# Reading an Antibody Interface on YedF, Mutation by Mutation

The surface in question is a patch of two neighboring helices and the loops beside them. Acidic side chains sit toward one end, a greasy and aromatic strip runs through the middle, and a mixed region of acidic and basic residues lies at the other end. It belongs to YedF, a sulfurtransferase-like selenium metabolism protein, and the binder covering it is an antibody Fv. All structures and binding effects here are computed, not measured.

Target, YedF: MIRNVVLLTNTIIGSNDDPELGEKLILSFIYSLCNSPDDDLPSHIILYSKAAKLVTINDQLCTHFLELQHRKVSILVCGTCLDYYDIKKLLFGKVSNMLEIVSILNNSTKVIKP

Starting binder, heavy then light chain: VH: QVQLVQSGAEVKKPGSSVKVSCKASGGSFKKDSISWVRQAPGQGLEWMGWIIPLQGLANYAQKFQGRVIITADESSNTAYMELNSLKSEDTAVYYCAKLVLIIDDDDDDDPAPALQIWGQGTMVTVSS VL: DIVLTQTPLSLPVSLGDQASISCRSSQSLLSGRRPVYHHWYLQKPGQSPKLLIYKASNRFSGVPDRFSGSGSGTDFTLKISRVEAEDLGVYFCSQMRLFYRVTFGAGTKLELK

Binder residues carry the prefix H: (heavy chain) or L: (light chain); target residues are called the target's. Numbering simply runs along each chain. At the start, H:Lys30 and H:Lys31 face the target's Glu23, H:Trp50 and H:Leu54 cover Tyr31 and Leu27, and the light chain reaches Asp38, Glu67 and His70. Each mutant is built on the incumbent, the best design so far, and replaces it only if predicted to bind better.

## L:arginine 33 to lysine

I'm worried that L:arginine 33 to lysine might wreck binding. Should I be?

No, it is predicted to leave binding about where it was, and the incumbent stays. L:Arg33, in CDR-L1, forms a salt bridge with the target's Asp38, packs against Asp38 and Lys72, and hydrogen-bonds through its side chain to the backbone of Arg71. Lysine keeps only the salt bridge. Arginine's extra contacts therefore seem to add little here.

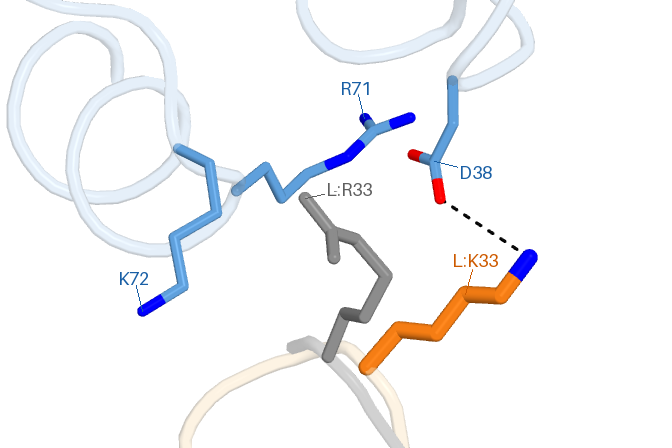
L:arginine 33 to lysine beside the target's Asp38, Arg71 and Lys72, with the old side chain gray, the new one orange and the target's residues blue. These views use one predicted model apiece and draw its polar contacts as dashes; only those that persist from model to model count as bonds in the text.

## H:lysine 30 to arginine with L:arginine 34 to histidine

Tell me whether the mutant with H:lysine 30 to arginine and L:arginine 34 to histidine gains or loses affinity for the target.

It gains affinity, by prediction, and both mutations are carried forward. In CDR-H1, H:Lys30 has a salt bridge with the target's Glu23; arginine bridges both Glu20 and Glu23. In CDR-L1, L:Arg34 bridges Glu67 and bonds to the backbone of Cys34, but also lies close to the like-charged Arg71. Histidine keeps a hydrogen bond to Glu67 and sheds that clash of charge, which may help. The two mutations arrive together, so their shares are unknown.

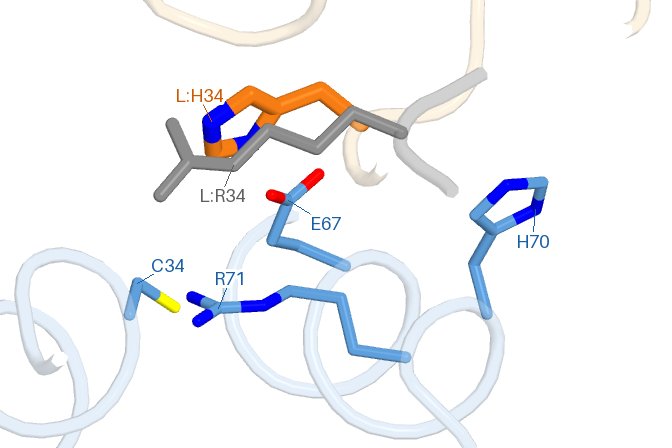
L:arginine 34 to histidine, with the target's Cys34, Glu67, His70 and Arg71.

## H:arginine 30 to glutamate with L:arginine 33 to leucine

Claim: the mutant with H:arginine 30 to glutamate and L:arginine 33 to leucine is a better binder than the incumbent. Agree or disagree?

Disagree; it is predicted to bind far worse, and the incumbent stays. H:Arg30 bridges the target's Glu20 and Glu23, while L:Arg33 in this model sits near the target's Arg71. Neither replacement side chain can be placed with confidence. Glutamate probably repels the two acidic residues that arginine attracts, though the pair cannot be separated.

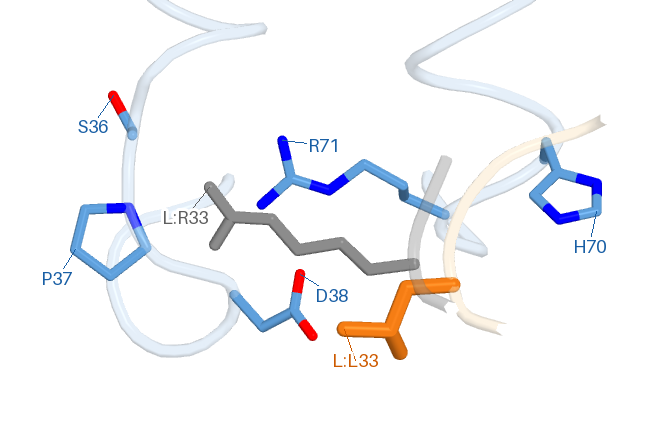
L:arginine 33 to leucine, with the target's Ser36, Pro37, Asp38, His70 and Arg71.

## H:arginine 30 to lysine with H:isoleucine 52 to phenylalanine

What's the binding outcome of H:arginine 30 to lysine together with H:isoleucine 52 to phenylalanine?

A predicted reduction, so neither is kept. Lysine at position 30 makes only slight contact with the target's Glu23, where arginine bridges Glu20 and Glu23. In CDR-H2, H:Ile52 packs on Gln60, and phenylalanine spreads over Tyr31, Gln60 and His64. One site loses contact while the other gains it. The weakened charge pairing may outweigh the added packing, but the two are not tested apart.

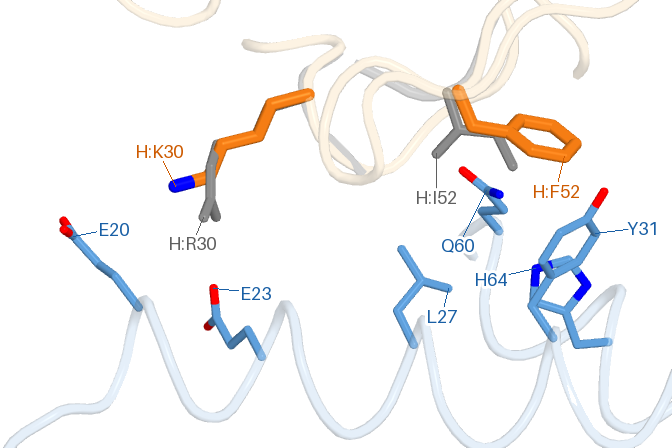
H:isoleucine 52 to phenylalanine and H:arginine 30 to lysine, with the target's Glu20, Glu23, Leu27, Tyr31, Gln60 and His64.

## L:proline 35 to leucine with L:leucine 98 to isoleucine

Predict the direction in which L:proline 35 to leucine and L:leucine 98 to isoleucine, made together, shift affinity for the target.

Upward; affinity likely rises, and this mutant becomes the incumbent. L:Pro35, in CDR-L1, packs on the target's Glu67 and His70. Leucine packs on Leu66 and His70, and its backbone hydrogen-bonds to Glu67. In CDR-L3, L:Leu98 packs on Glu67, while isoleucine only grazes Gln60 and Thr63. Leucine's greasy contact with Leu66 is a plausible source of the gain, but the pairing leaves this unproven.

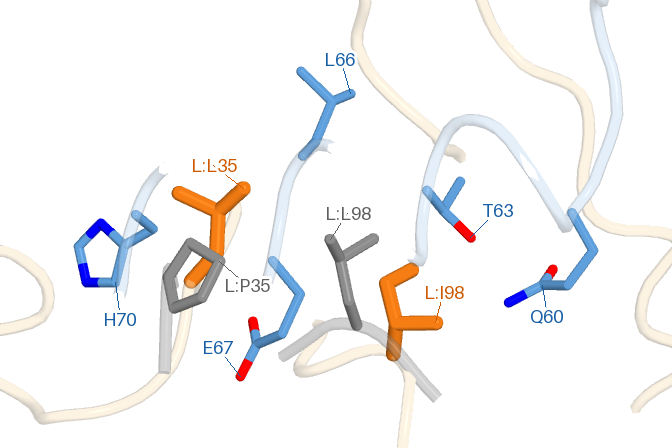
L:proline 35 to leucine and L:leucine 98 to isoleucine, with the target's Gln60, Thr63, Leu66, Glu67 and His70.

## H:lysine 31 to arginine with L:tyrosine 100 to aspartate

Is this binder improved by H:lysine 31 to arginine and L:tyrosine 100 to aspartate?

It appears not; predicted binding worsens and the incumbent holds. H:Lys31, in CDR-H1, bridges the target's Glu23 and packs on Asp59; arginine bridges both. In CDR-L3, L:Tyr100 lightly touches Cys34 and Asn35, and aspartate makes no steady contact. Elsewhere, H:Gln55 and H:Asn59 lose their contacts with Tyr31. The added salt bridge does not explain a decline, and the two mutations cannot be judged separately.

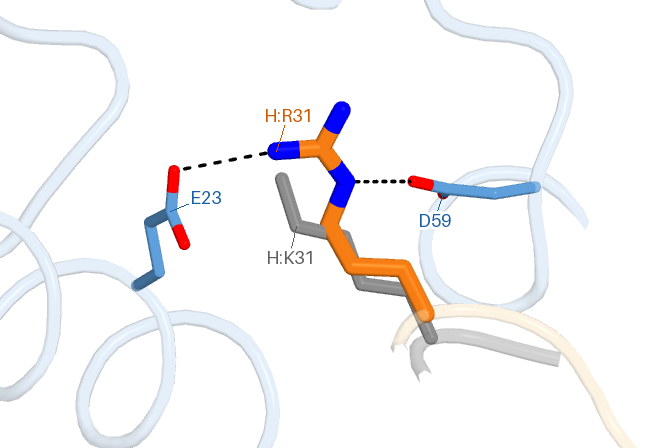
H:lysine 31 to arginine, with the target's Glu23 and Asp59.

## H:tryptophan 50 to tyrosine with H:leucine 54 to asparagine

I'm worried that H:tryptophan 50 to tyrosine and H:leucine 54 to asparagine might wreck binding. Should I be?

Yes, binding is predicted to become far worse, and the incumbent is untouched. Both residues sit in CDR-H2. H:Trp50 packs on the target's Tyr31, and H:Leu54 packs on Glu23, Lys24 and Leu27. Neither replacement settles into a trustworthy position. Polar asparagine is probably a poor partner for Leu27, but how much each mutation costs remains open.

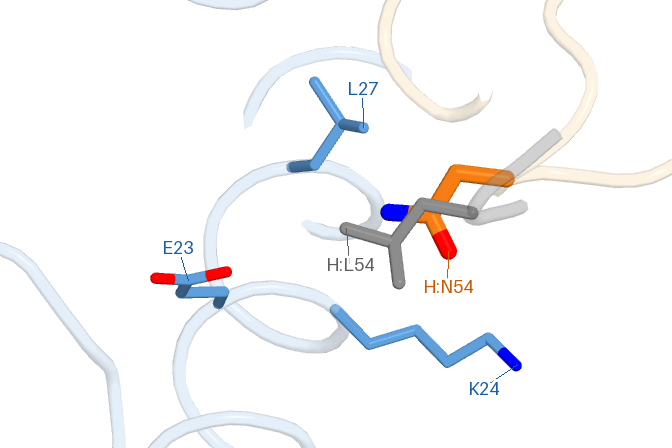
H:leucine 54 to asparagine, with the target's Glu23, Lys24 and Leu27.

## H:glutamine 55 to leucine

Tell me whether the H:glutamine 55 to leucine mutant gains or loses affinity for the target.

It is predicted to gain affinity, and the mutation is carried forward. H:Gln55, in CDR-H2, packs on the target's Leu27 and Tyr31. Leucine packs on both and on Ser28 as well, while nearby H:Leu57 now reaches Tyr31. A nonpolar side chain likely suits this greasy spot better than a polar one, and since the mutation stands alone, the gain is its own.

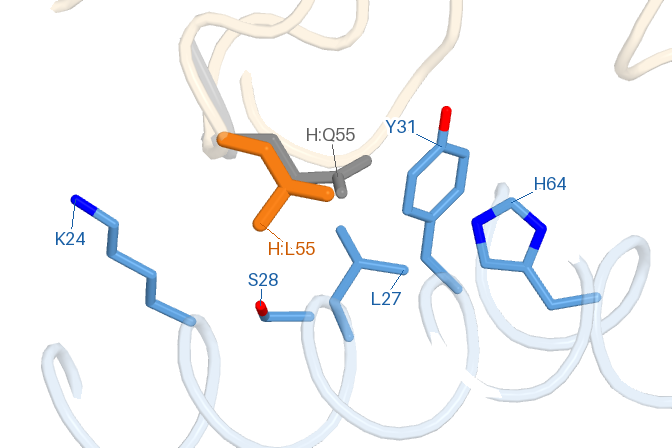
H:glutamine 55 to leucine, with the target's Lys24, Leu27, Ser28, Tyr31 and His64.

## H:lysine 31 to histidine with L:phenylalanine 99 to lysine

Claim: the mutant with H:lysine 31 to histidine and L:phenylalanine 99 to lysine is a better binder than the incumbent. Agree or disagree?

Disagree; it is predicted to bind worse, and the incumbent stays. Histidine gives up the salt bridge with the target's Glu23 but still packs on Glu23 and Asp59 and keeps its backbone bonding with Gln60. In CDR-L3, L:Phe99 packs on Tyr31, Cys34, His64 and Glu67; lysine keeps none of that, gaining a hydrogen bond to Asn35. The lost aromatic packing looks the likelier cause, though this pair alone cannot show it.

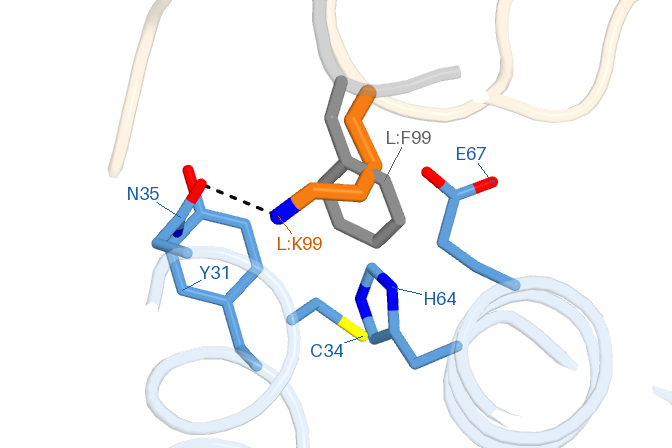
L:phenylalanine 99 to lysine, made alongside the H:Lys31 mutation, with the target's Tyr31, Cys34, Asn35, His64 and Glu67.

## L:phenylalanine 99 to lysine

What's the binding outcome of L:phenylalanine 99 to lysine on its own?

A reduction, by prediction, and phenylalanine is retained. Lysine packs only on the target's Cys34 and hydrogen-bonds to Asn35, giving up Tyr31, His64 and Glu67. This mutation is therefore enough by itself to lower predicted affinity. A charged chain probably cannot replace the broad aromatic contact.

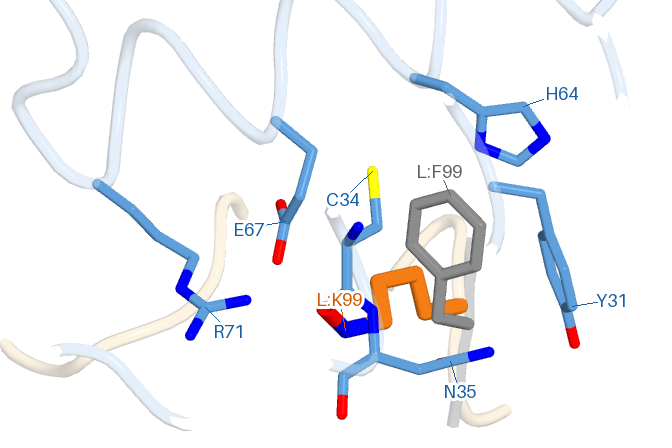
L:phenylalanine 99 to lysine, made alone, with the target's Tyr31, Cys34, Asn35, His64, Glu67 and Arg71.

## H:leucine 55 to tyrosine

Predict the direction in which H:leucine 55 to tyrosine shifts affinity for the target.

Downward; affinity likely drops, and leucine stays. Tyrosine still packs on the target's Ser28 and Tyr31 but loses Leu27, and H:Leu57 loses its contact with Tyr31. H:Leu54 does pick up Glu23. Tyrosine's larger, partly polar side chain seems to fit this pocket less well than leucine.

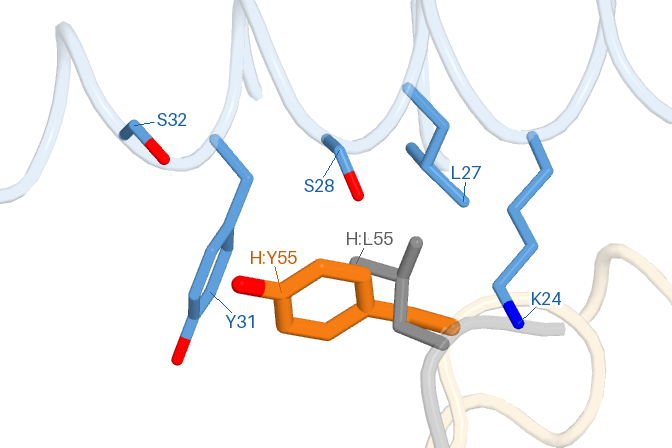
H:leucine 55 to tyrosine, with the target's Lys24, Leu27, Ser28, Tyr31 and Ser32.

## H:lysine 31 to histidine with L:arginine 33 to lysine

Is this binder improved by H:lysine 31 to histidine and L:arginine 33 to lysine?

It appears not; predicted binding is about the same, so the incumbent stays. Histidine loses the salt bridge with the target's Glu23 but keeps its packing and backbone bonding. L:Lys33 loses the salt bridge with Asp38 and remains near the like-charged Arg71. Two salt bridges vanish at little predicted cost, which suggests that neither contributes much, unless opposing effects cancel.

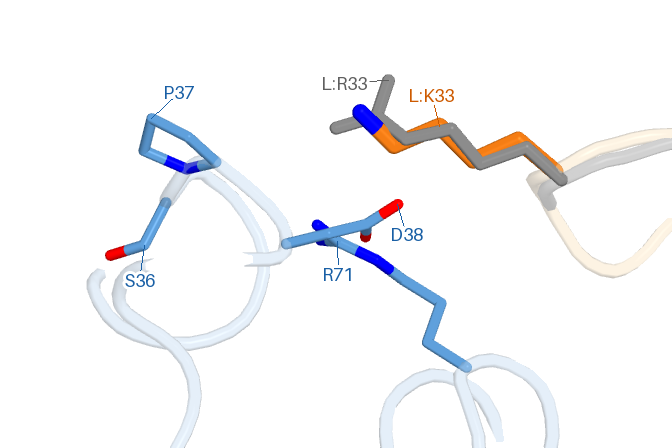
L:arginine 33 to lysine, with the target's Ser36, Pro37, Asp38 and Arg71.

## H:serine 33 to glutamine

I'm worried that H:serine 33 to glutamine might wreck binding. Should I be?

Yes, binding is predicted to become far worse, and serine is kept. H:Ser33, in CDR-H1, only brushes the target's Gln60, whereas glutamine packs on it and hydrogen-bonds to it. Yet across the interface L:Gly32 loses its backbone bond to His70, and L:Arg33 loses its salt bridge with Asp38. The bulkier side chain may push the binder out of place; the local contacts alone do not explain the fall.

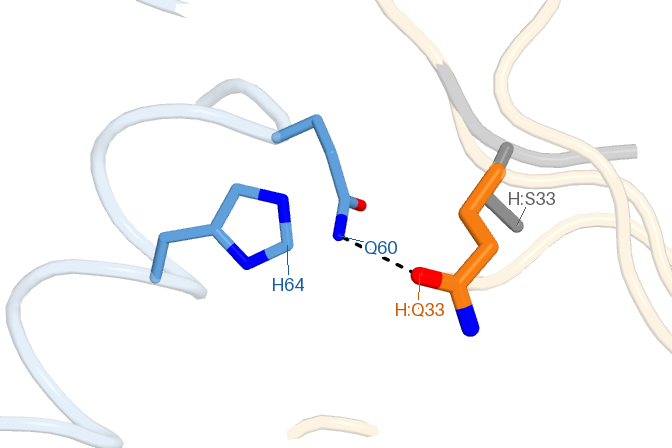
H:serine 33 to glutamine, with the target's Gln60 and His64.

## L:tyrosine 37 to glycine

Tell me whether the L:tyrosine 37 to glycine mutant gains or loses affinity for the target.

It loses affinity, by prediction, and tyrosine is kept. L:Tyr37, in CDR-L1, makes only faint contact with the target's Leu66, and glycine makes none. H:Asp104 also loses its backbone bond to Lys89, though H:Leu101 gains packing on Leu66. So little direct contact hardly explains the result; glycine, small and flexible, may leave the loop less well supported.

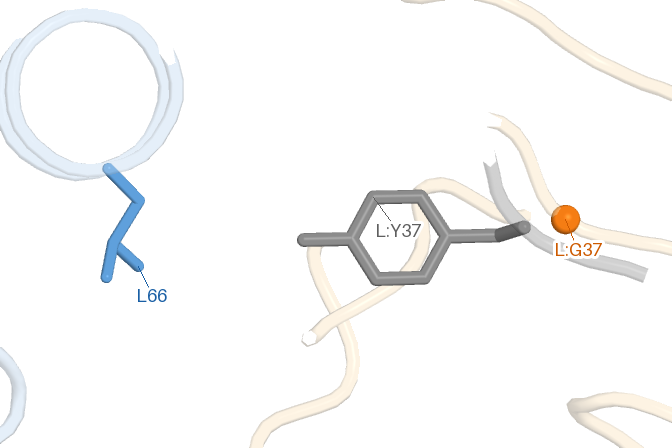
L:tyrosine 37 to glycine, with the target's Leu66.

## The best design

The overall best is the mutant that introduced H:Leu55. It carries five mutations from the start: H:Lys30 to arginine, H:Gln55 to leucine, L:Arg34 to histidine, L:Pro35 to leucine and L:Leu98 to isoleucine. It is predicted to bind far better than the starting design, with moderate confidence in the modelled interface.

Best design, heavy then light chain: VH: QVQLVQSGAEVKKPGSSVKVSCKASGGSFRKDSISWVRQAPGQGLEWMGWIIPLLGLANYAQKFQGRVIITADESSNTAYMELNSLKSEDTAVYYCAKLVLIIDDDDDDDPAPALQIWGQGTMVTVSS VL: DIVLTQTPLSLPVSLGDQASISCRSSQSLLSGRHLVYHHWYLQKPGQSPKLLIYKASNRFSGVPDRFSGSGSGTDFTLKISRVEAEDLGVYFCSQMRIFYRVTFGAGTKLELK

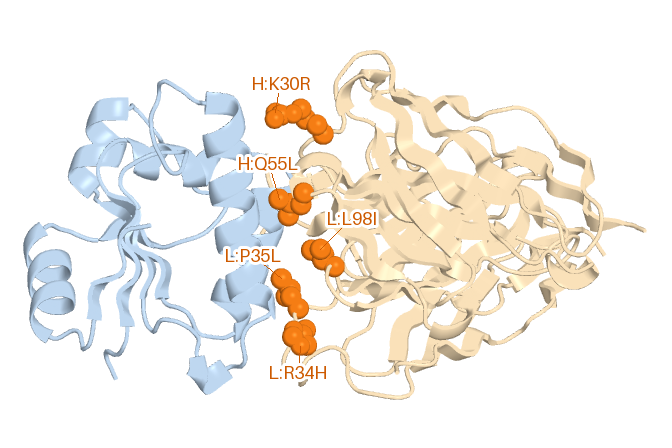
The whole complex, target pale blue and binder pale orange, with the side chains that differ from the start as orange spheres.

## What this target wants from a binder

The predictions favor matching each part of the surface in kind. Facing the target's Glu20 and Glu23, position H:30 wants a positive charge, apparently arginine over lysine, and not glutamate, though each test there had a partner. H:31 looks more tolerant.

Around Leu27 and Tyr31, H:55 wants leucine, which beats both glutamine and tyrosine when tested alone. H:Trp50 and H:Leu54 are best left in place, since changing both is predicted to be very costly. L:99 wants phenylalanine's aromatic surface, not a charge.

Near Leu66, Glu67 and His70, the favored set is histidine at L:34, leucine at L:35 and isoleucine at L:98, with individual credit unsettled. L:33 accepts arginine or lysine.

Finally, contact counts can mislead. H:33 should stay small and L:37 should stay tyrosine, although both barely touch the target.